The target is a thioesterase domain-containing protein from Faecalibacterium.

Target sequence: MQEQNIAQMLENPFMQYNHIEIVSVTSDSAVMSLDIRRDTTNIYGYVHGGAFFTMADCCAGLTARSDGRQYVTQNASVNFIHNVKAGHLTARGRTVSRRRHICVVAVEITDETDTLLFSSTFSMYCISAES

Starting minibinder sequence: MPEYDLDSPEDIAALLAFVAAELEKTDLTKDDALQFKIKATDISWFGIFRFKGPDGKTYYAIILPDDGSDEADVIVRRVN

The two are predicted to dock like this:
Amino acid sequence: MQEQNIAQMLENPFMQYNHIEIVSVTSDSAVMSLDIRRDTTNIYGYVHGGAFFTMADCCAGLTARSDGRQYVTQNASVNFIHNVKAGHLTARGRTVSRRRHICVVAVEITDETDTLLFSSTFSMYCISAES
Amino acid sequence: MPEYDLDSPEDIAALLAFVAAELEKTDLTKDDALQFKIKATDISWFGIFRFKGPDGKTYYAIILPDDGSDEADVIVRRVN
Repeated sequence: MQEQNIAQMLENPFMQYNHIEIVSVTSDSAVMSLDIRRDTTNIYGYVHGGAFFTMADCCAGLTARSDGRQYVTQNASVNFIHNVKAGHLTARGRTVSRRRHICVVAVEITDETDTLLFSSTFSMYCISAES
Repeated sequence: MPEYDLDSPEDIAALLAFVAAELEKTDLTKDDALQFKIKATDISWFGIFRFKGPDGKTYYAIILPDDGSDEADVIVRRVN
């Protein structure tokens, strides 16, 4: 575990390009944020479905990696529940289950009023597990 | 040395308050980092906490546990 590995997580170019920021990471938990910009929105002015997914995928990855192992996304189930045109988004990830090769993470995204906008379950595949 | 439970919002707030007080003393620049040790529980391989310092600038507090120990390094860096 080295400071350089943490720096890579903090300065991920894809997260920076999408304006997704880490708020906190602890054991089995991650919180991320995104300020909605024009390039976050779809042609109707609502947050793009891909922006929700990208934010949730990043959050699920950080949640899974809190055990120090390496993961990639294997599967996700998502629900687009409500939407907004502006403001601030918060994604919260929590580990549902950890097994040798699979970490299941639940990610929810809310707006500033704690209204649920997006819910999801990610299966994160551990690529650093032995055997 | 104080002990922090990283699952406790109160203990996180206390840790970040301590960091903020140390930041007032050091005038940390963008290229510098503040580093010290704590005792911590409920931490796996690392912790990360983003916060606004007393100077209005944004920082990360990065918690890196020592192998086989209840001690961890805290590294504080400016975001920008």

All structures and outcomes described here are computed predictions, plausible but unverified by measurement.

The first candidate carries p.Gln35Arg in the binder's first strand, where glutamine has no lasting contact with the target. With this swap, the binder likely ranks above the starting design. Arg35 forms a salt bridge with target Glu3, suggesting that a long, positive side chain suits this acidic helix position. The candidate becomes the reference, the best design so far, on which further swaps are made.

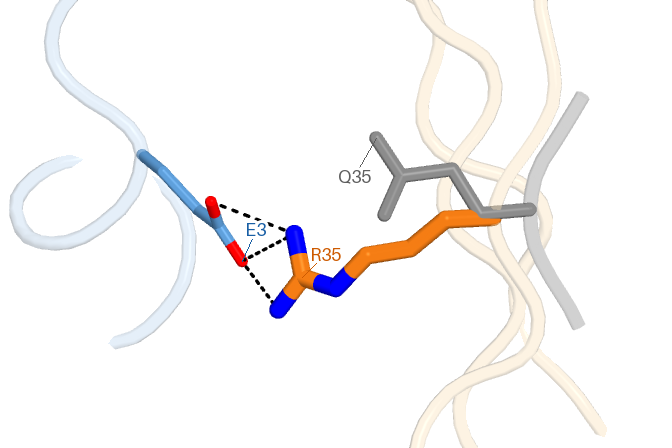
Close-up of p.Gln35Arg and target Glu3, with the old side chain gray, the new one orange and the target blue. Only one of the repeated predictions is pictured each time, with dashes for its possible hydrogen bonds; the text follows the consensus of the predictions, so the two can differ.

The next candidate combines p.Ile43Lys, in a binder loop, with p.Gly47Ser, in the second strand. The original residues only graze target Ser27 and Val25, respectively. With both in place, predicted binding is about the same as for the reference, and neither swap is kept. Lys43 finds no stable partner and Ser47 brushes target Val25 and Thr26, so little appears to be gained or lost.

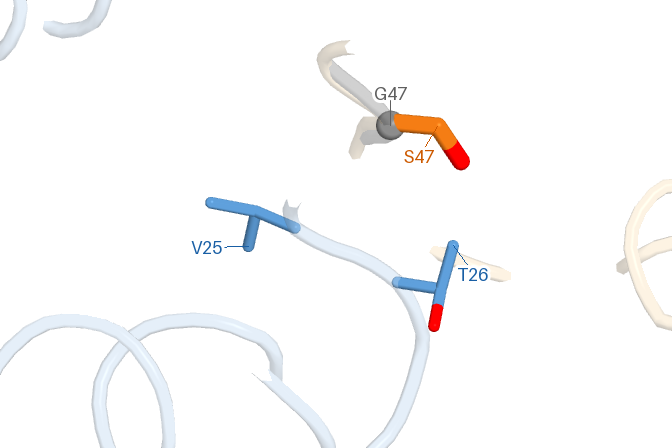
Close-up of p.Gly47Ser with target Val25 and Thr26.

The swap p.Phe46Val alters a binder loop residue that rests against target Ile6, Met9, Val25, Arg65 and Ser66. Predicted affinity is lower than that of the reference, which keeps Phe46. Val46 instead meets target Met1 and forms a backbone hydrogen bond with target Ser66, while binder Trp45 trades packing on target Asp67 for Thr26. Valine is hydrophobic, but probably too short to span the helices and strand that the ring reaches.

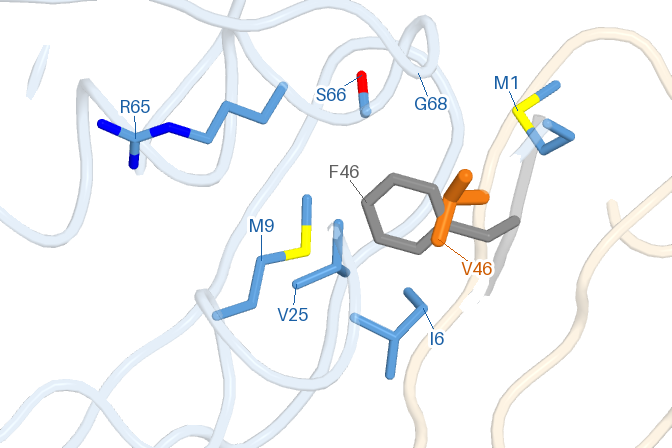
The p.Phe46Val swap among target Met1, Ile6, Met9, Val25, Arg65 and Ser66.

In p.Ile43Gln, an amide replaces the binder loop isoleucine that skims target Ser27. This variant is expected to engage the target about as strongly as the reference does, and is not retained. Gln43 makes no persistent contact, and although nearby packing changes, the position seems peripheral to the interface.

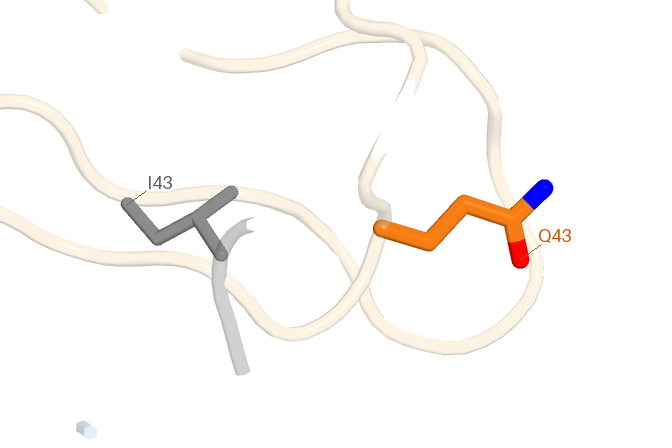
Close-up of p.Ile43Gln, with the old binder laid onto the new pose and no target residue near enough to draw.

The swap p.Phe49Thr falls in the binder's second strand, where the ring lies across target Ser24 and Thr26. The variant's modelled grip is far looser than before, and Phe49 stays. Thr49 makes only glancing contact with target Val23 and Ser24. Threonine generally suits strands, so the likelier cause is the loss of a broad aromatic face over the target's strand.

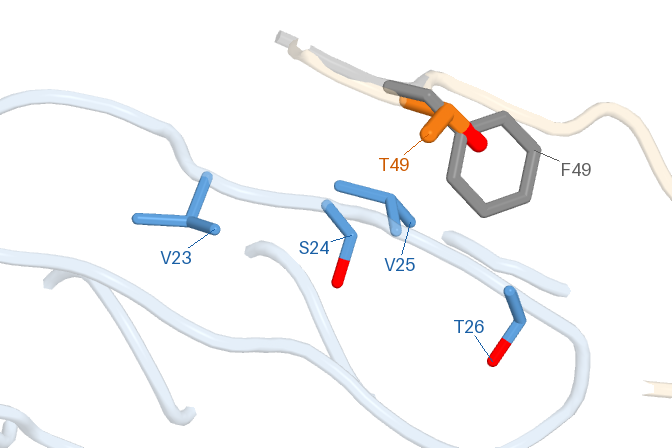
The p.Phe49Thr swap beside target Val23, Ser24, Val25 and Thr26.

Another candidate pairs p.Trp45Asp with p.Phe49Tyr. Binder loop residue Trp45 covers target Ser66, Asp67 and Gly68 and hydrogen-bonds to the Asp67 backbone, while binder Phe49 covers target Ser24 and Thr26. With these swaps, the binder likely ranks alongside the reference, which is unchanged. Asp45 hydrogen-bonds to target Ser27, and Tyr49 keeps a ring against target Ser24. Both swaps may be harmless, or their effects may cancel.

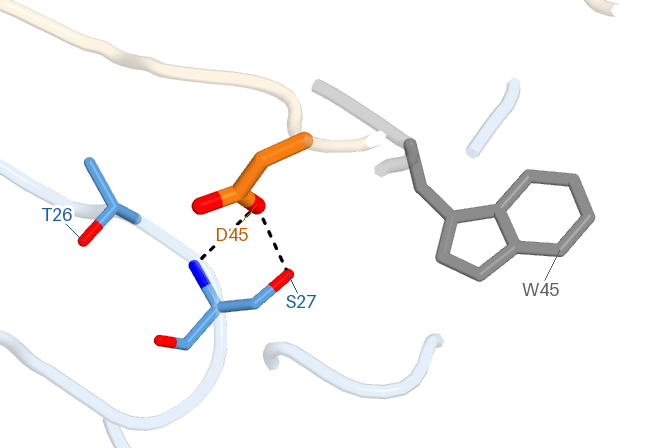
Close-up of p.Trp45Asp with target Thr26 and Ser27, the old binder laid onto the new pose.

The swaps p.Ser44Tyr and p.Arg50Leu come together. In the binder's loop, Ser44 hydrogen-bonds to target Ser27; in its second strand, Arg50 forms a salt bridge with target Glu21 and both packs and pairs backbones with target Val23. With the pair in place, predicted binding is weaker than for the reference, and both are dropped. Tyr44 merely brushes Ser27, while Leu50 keeps the backbone bond and meets target Ile22 but cannot form the salt bridge. Either lost polar interaction could contribute.

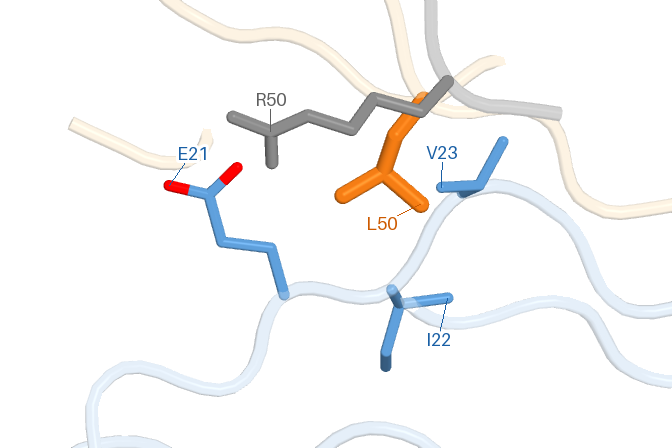
The p.Arg50Leu swap beside target Glu21, Ile22 and Val23.

The next candidate joins p.Tyr60Glu and p.Ile75Leu, in the binder's third and fourth strands. Tyr60 sits against target Leu10 and Ile22 and hydrogen-bonds to the Ile22 backbone, and Ile75 leans on target Glu3. Computed affinity is far lower than that of the reference, which stands. The binder cannot be placed reliably, so its new contacts are unknown. A carboxylate would plausibly be costly beside these hydrophobic residues, but its effect cannot be separated from that of Leu75.

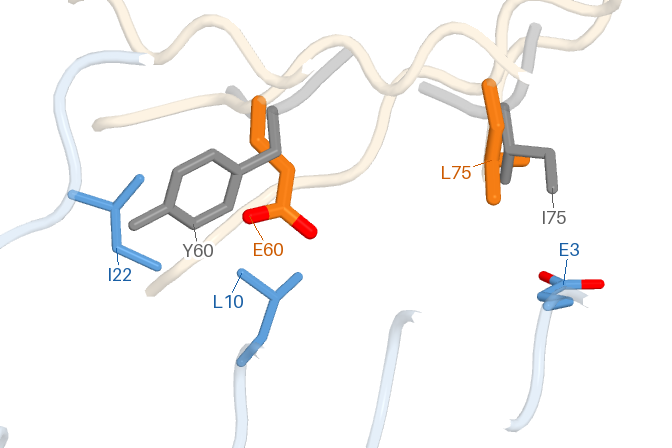
Close-up of p.Tyr60Glu and p.Ile75Leu with target Glu3, Leu10 and Ile22.

With p.Trp45Lys, a flexible cation replaces the binder loop's indole, which lies against target Ser66, Asp67 and Gly68. The variant is predicted to engage the target about as strongly as the reference does, so Trp45 remains. Lys45 only grazes target Ser27, giving up the packing and the hydrogen bond to the Asp67 backbone. The tryptophan apparently contributes less than its contacts suggest.

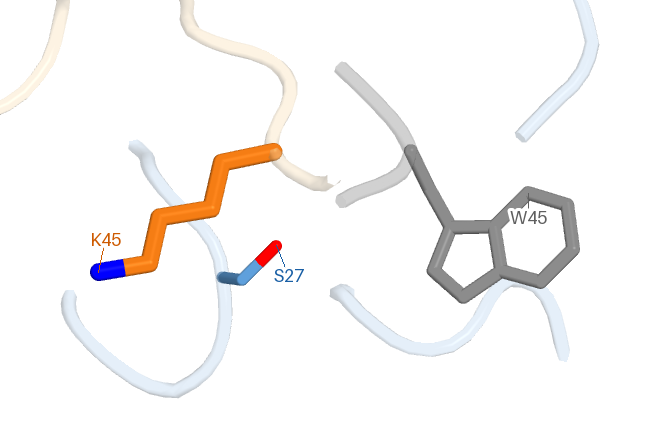
The p.Trp45Lys swap near target Ser27, with the old binder laid onto the new pose.

A further candidate carries p.Ile43Ala and p.Arg50Gln, changing the binder loop residue near target Ser27 and the strand residue that pairs with target Glu21 and Val23. Its modelled grip is hardly tighter or looser than before, and it is set aside. Ala43 has no steady partner, whereas Gln50 hydrogen-bonds to Glu21 and preserves the packing and backbone bond with Val23. A neutral polar partner for Glu21 may therefore suffice.

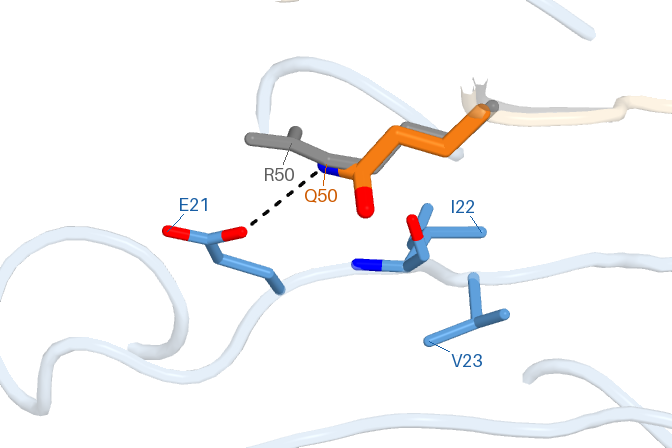
Close-up of p.Arg50Gln with target Glu21, Ile22 and Val23.

The swaps p.Arg35His and p.Ile75Thr alter binder strand residues that meet target Glu3, through a salt bridge and packing, respectively. With them, the binder likely ranks below the reference, which retains Arg35 and Ile75. Neither new residue holds a contact with the target. Histidine is shorter than arginine and mostly neutral, so the result fits the earlier benefit of Arg35, although the smaller Thr75 may share responsibility.

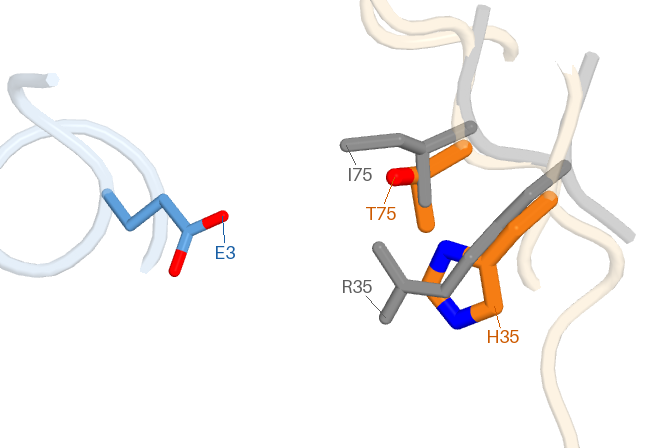
The p.Arg35His and p.Ile75Thr swaps around target Glu3.

The binder loop swaps p.Asp31Gly and p.Ser44Pro are made together. Asp31 has no lasting target contact, and Ser44 hydrogen-bonds to target Ser27. With both in place, predicted binding is stronger than for the reference, and this candidate takes over that role. Gly31 also lacks a partner and Pro44 only skims target Thr26 and Ser27. Elsewhere, binder Arg50 gains a hydrogen bond to target Ser33, and binder Phe49 loses its packing on target Thr26. Proline may stiffen the loop, or glycine may ease a turn, but the contacts do not settle which swap helps.

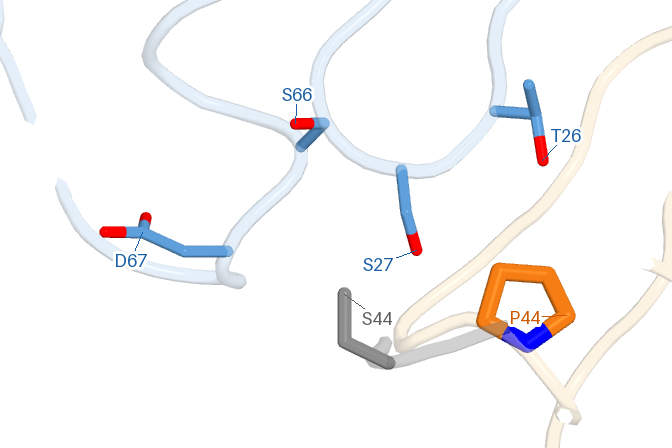
Close-up of p.Ser44Pro with target Thr26, Ser27, Ser66 and Asp67.

Next, p.Ile48Met and p.Arg50Met change the binder's second strand. Ile48 nestles among target Ile6, Leu10 and Val25 and pairs with the Val25 backbone, while Arg50 contacts target Glu21, Val23 and Ser33. Predicted affinity is far lower than that of the reference, and neither swap is kept. The binder shifts, though both positions keep their backbone bonds. Met48 packs only against Ile6, and Met50 exchanges its polar side-chain contacts for packing on target Leu10, Ile22 and Val23. Flexible methionines may position the strand less precisely, with each one's share unknown.

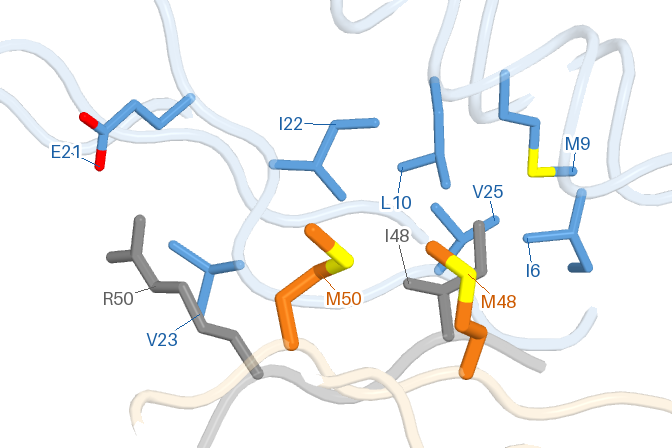
The p.Ile48Met and p.Arg50Met swaps among target Ile6, Leu10, Glu21, Ile22, Val23 and Val25.

The swap p.Phe46Ser puts a small polar residue where the binder's ring meets target Ile6, Met9, Val25, Arg65 and Ser66. This variant is expected to engage the target far less strongly than the reference does, and is discarded. Ser46 scarcely reaches target Met1, Ile6 and Val25, probably leaving a largely hydrophobic site unfilled.

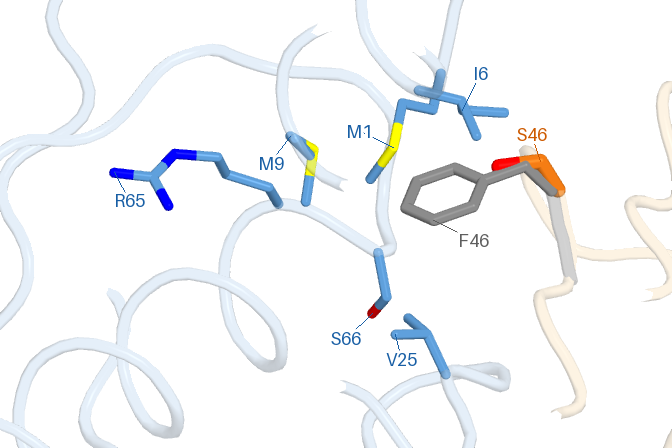
Close-up of p.Phe46Ser with target Met1, Ile6, Met9, Val25, Arg65 and Ser66.

In p.Gly47Pro, proline replaces a glycine of the binder's second strand that lightly touches target Val25. The variant's computed grip is far looser than before, so Gly47 stays. No trustworthy arrangement of the complex emerges. Since serine was tolerated here, the likely problem is proline's constrained backbone and missing amide hydrogen, which could distort the strand next to its pairing with the target.

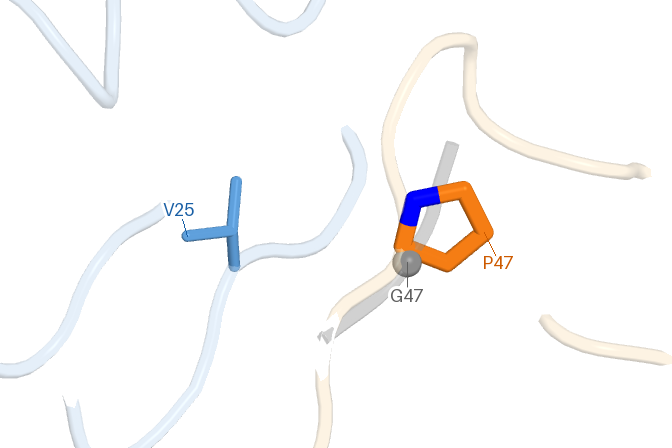
The p.Gly47Pro swap beside target Val25.

The swap p.Ile48Phe enlarges the binder strand residue seated among target Ile6, Leu10 and Val25. With it, the binder likely ranks below the reference, which keeps Ile48. Phe48 retains the backbone bond and contacts target Leu10, Ile22, Val23 and Val25, but leaves Ile6. Binder Arg50 and Tyr60 lose their hydrogen bonds to target Ser33 and Ile22, although binder Arg77 gains a salt bridge with target Glu3. The ring's bulk seems to disturb its neighbours' fit.

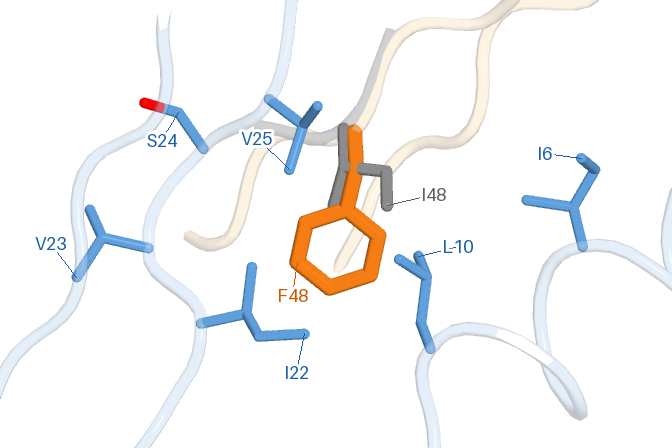
Close-up of p.Ile48Phe with target Ile6, Leu10, Ile22, Val23 and Val25.

With p.Phe46Gly, glycine replaces the binder loop residue spanning target Ile6, Met9, Val25, Arg65 and Ser66. Modelled affinity is far lower than that of the reference, and the swap is not retained. Gly46 only brushes target Val25, Thr26 and Ser27. Together with valine and serine, this suggests that the position needs hydrophobic bulk, which valine partly supplies and the others lack.

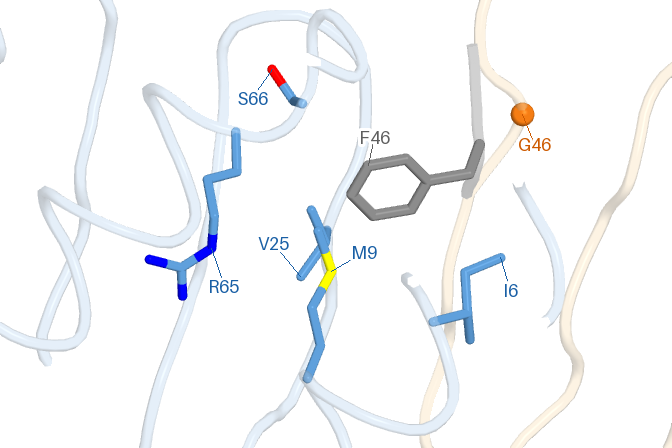
The p.Phe46Gly swap among target Ile6, Met9, Val25, Arg65 and Ser66.

The swap p.Phe49Tyr, now made alone, adds a hydroxyl to the ring in the binder's second strand that rests on target Ser24. With it in place, predicted binding is stronger than for the reference, and it is carried forward. Tyr49 still lies against Ser24, and binder Arg77 gains packing on target Ala7. A more polar ring may suit this polar surface, but no hydrogen bond from the hydroxyl to the target appears, and the contacts do not clearly explain the gain.

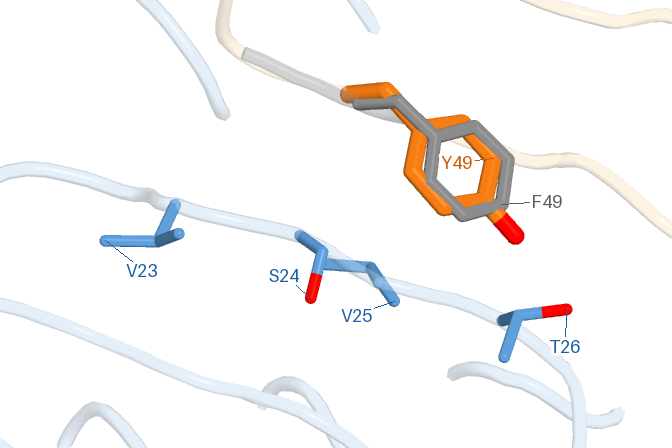
Close-up of p.Phe49Tyr with target Val23, Ser24, Val25 and Thr26.

This candidate is the best overall, carrying p.Asp31Gly, p.Gln35Arg, p.Ser44Pro and p.Phe49Tyr. It is predicted to rank far above the starting design, and its interface is modelled with confidence.

Final sequence: MPEYDLDSPEDIAALLAFVAAELEKTDLTKGDALRFKIKATDIPWFGIYRFKGPDGKTYYAIILPDDGSDEADVIVRRVN

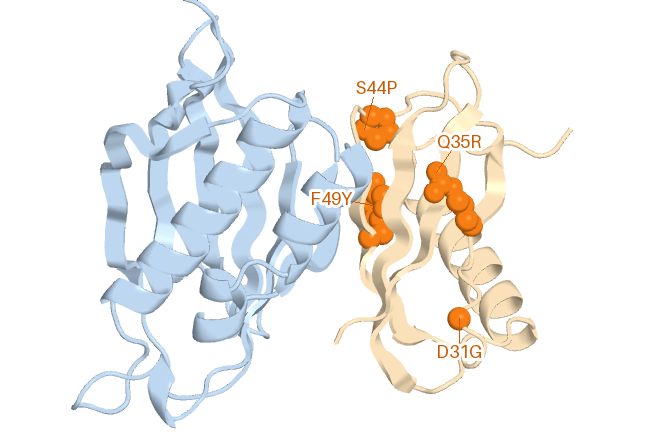
The whole final complex, with the target pale blue, the binder pale orange and the side chains that differ from the start as orange spheres.

The predictions favor a binder whose second strand pairs with the backbone of target Val23 and Val25, supported by well-fitted hydrophobic side chains. On the binder, that means a large ring at position 46, facing target Ile6, Met9 and Val25, isoleucine rather than phenylalanine at 48, and an aromatic residue, preferably tyrosine, at 49 over target Ser24. Around this core, they favor binder Arg35 opposite target Glu3 and, on the evidence of paired swaps, arginine or glutamine at binder position 50 opposite target Glu21. Binder Tyr60 and Ile75 appear worth preserving, and Gly31 with Pro44 is favored as a pair, while binder positions 43 and 45 tolerate varied side chains. The predictions argue against small residues at binder positions 46 and 49, proline at 47 and, less certainly, a nonpolar residue at 50 or a negative charge at 60.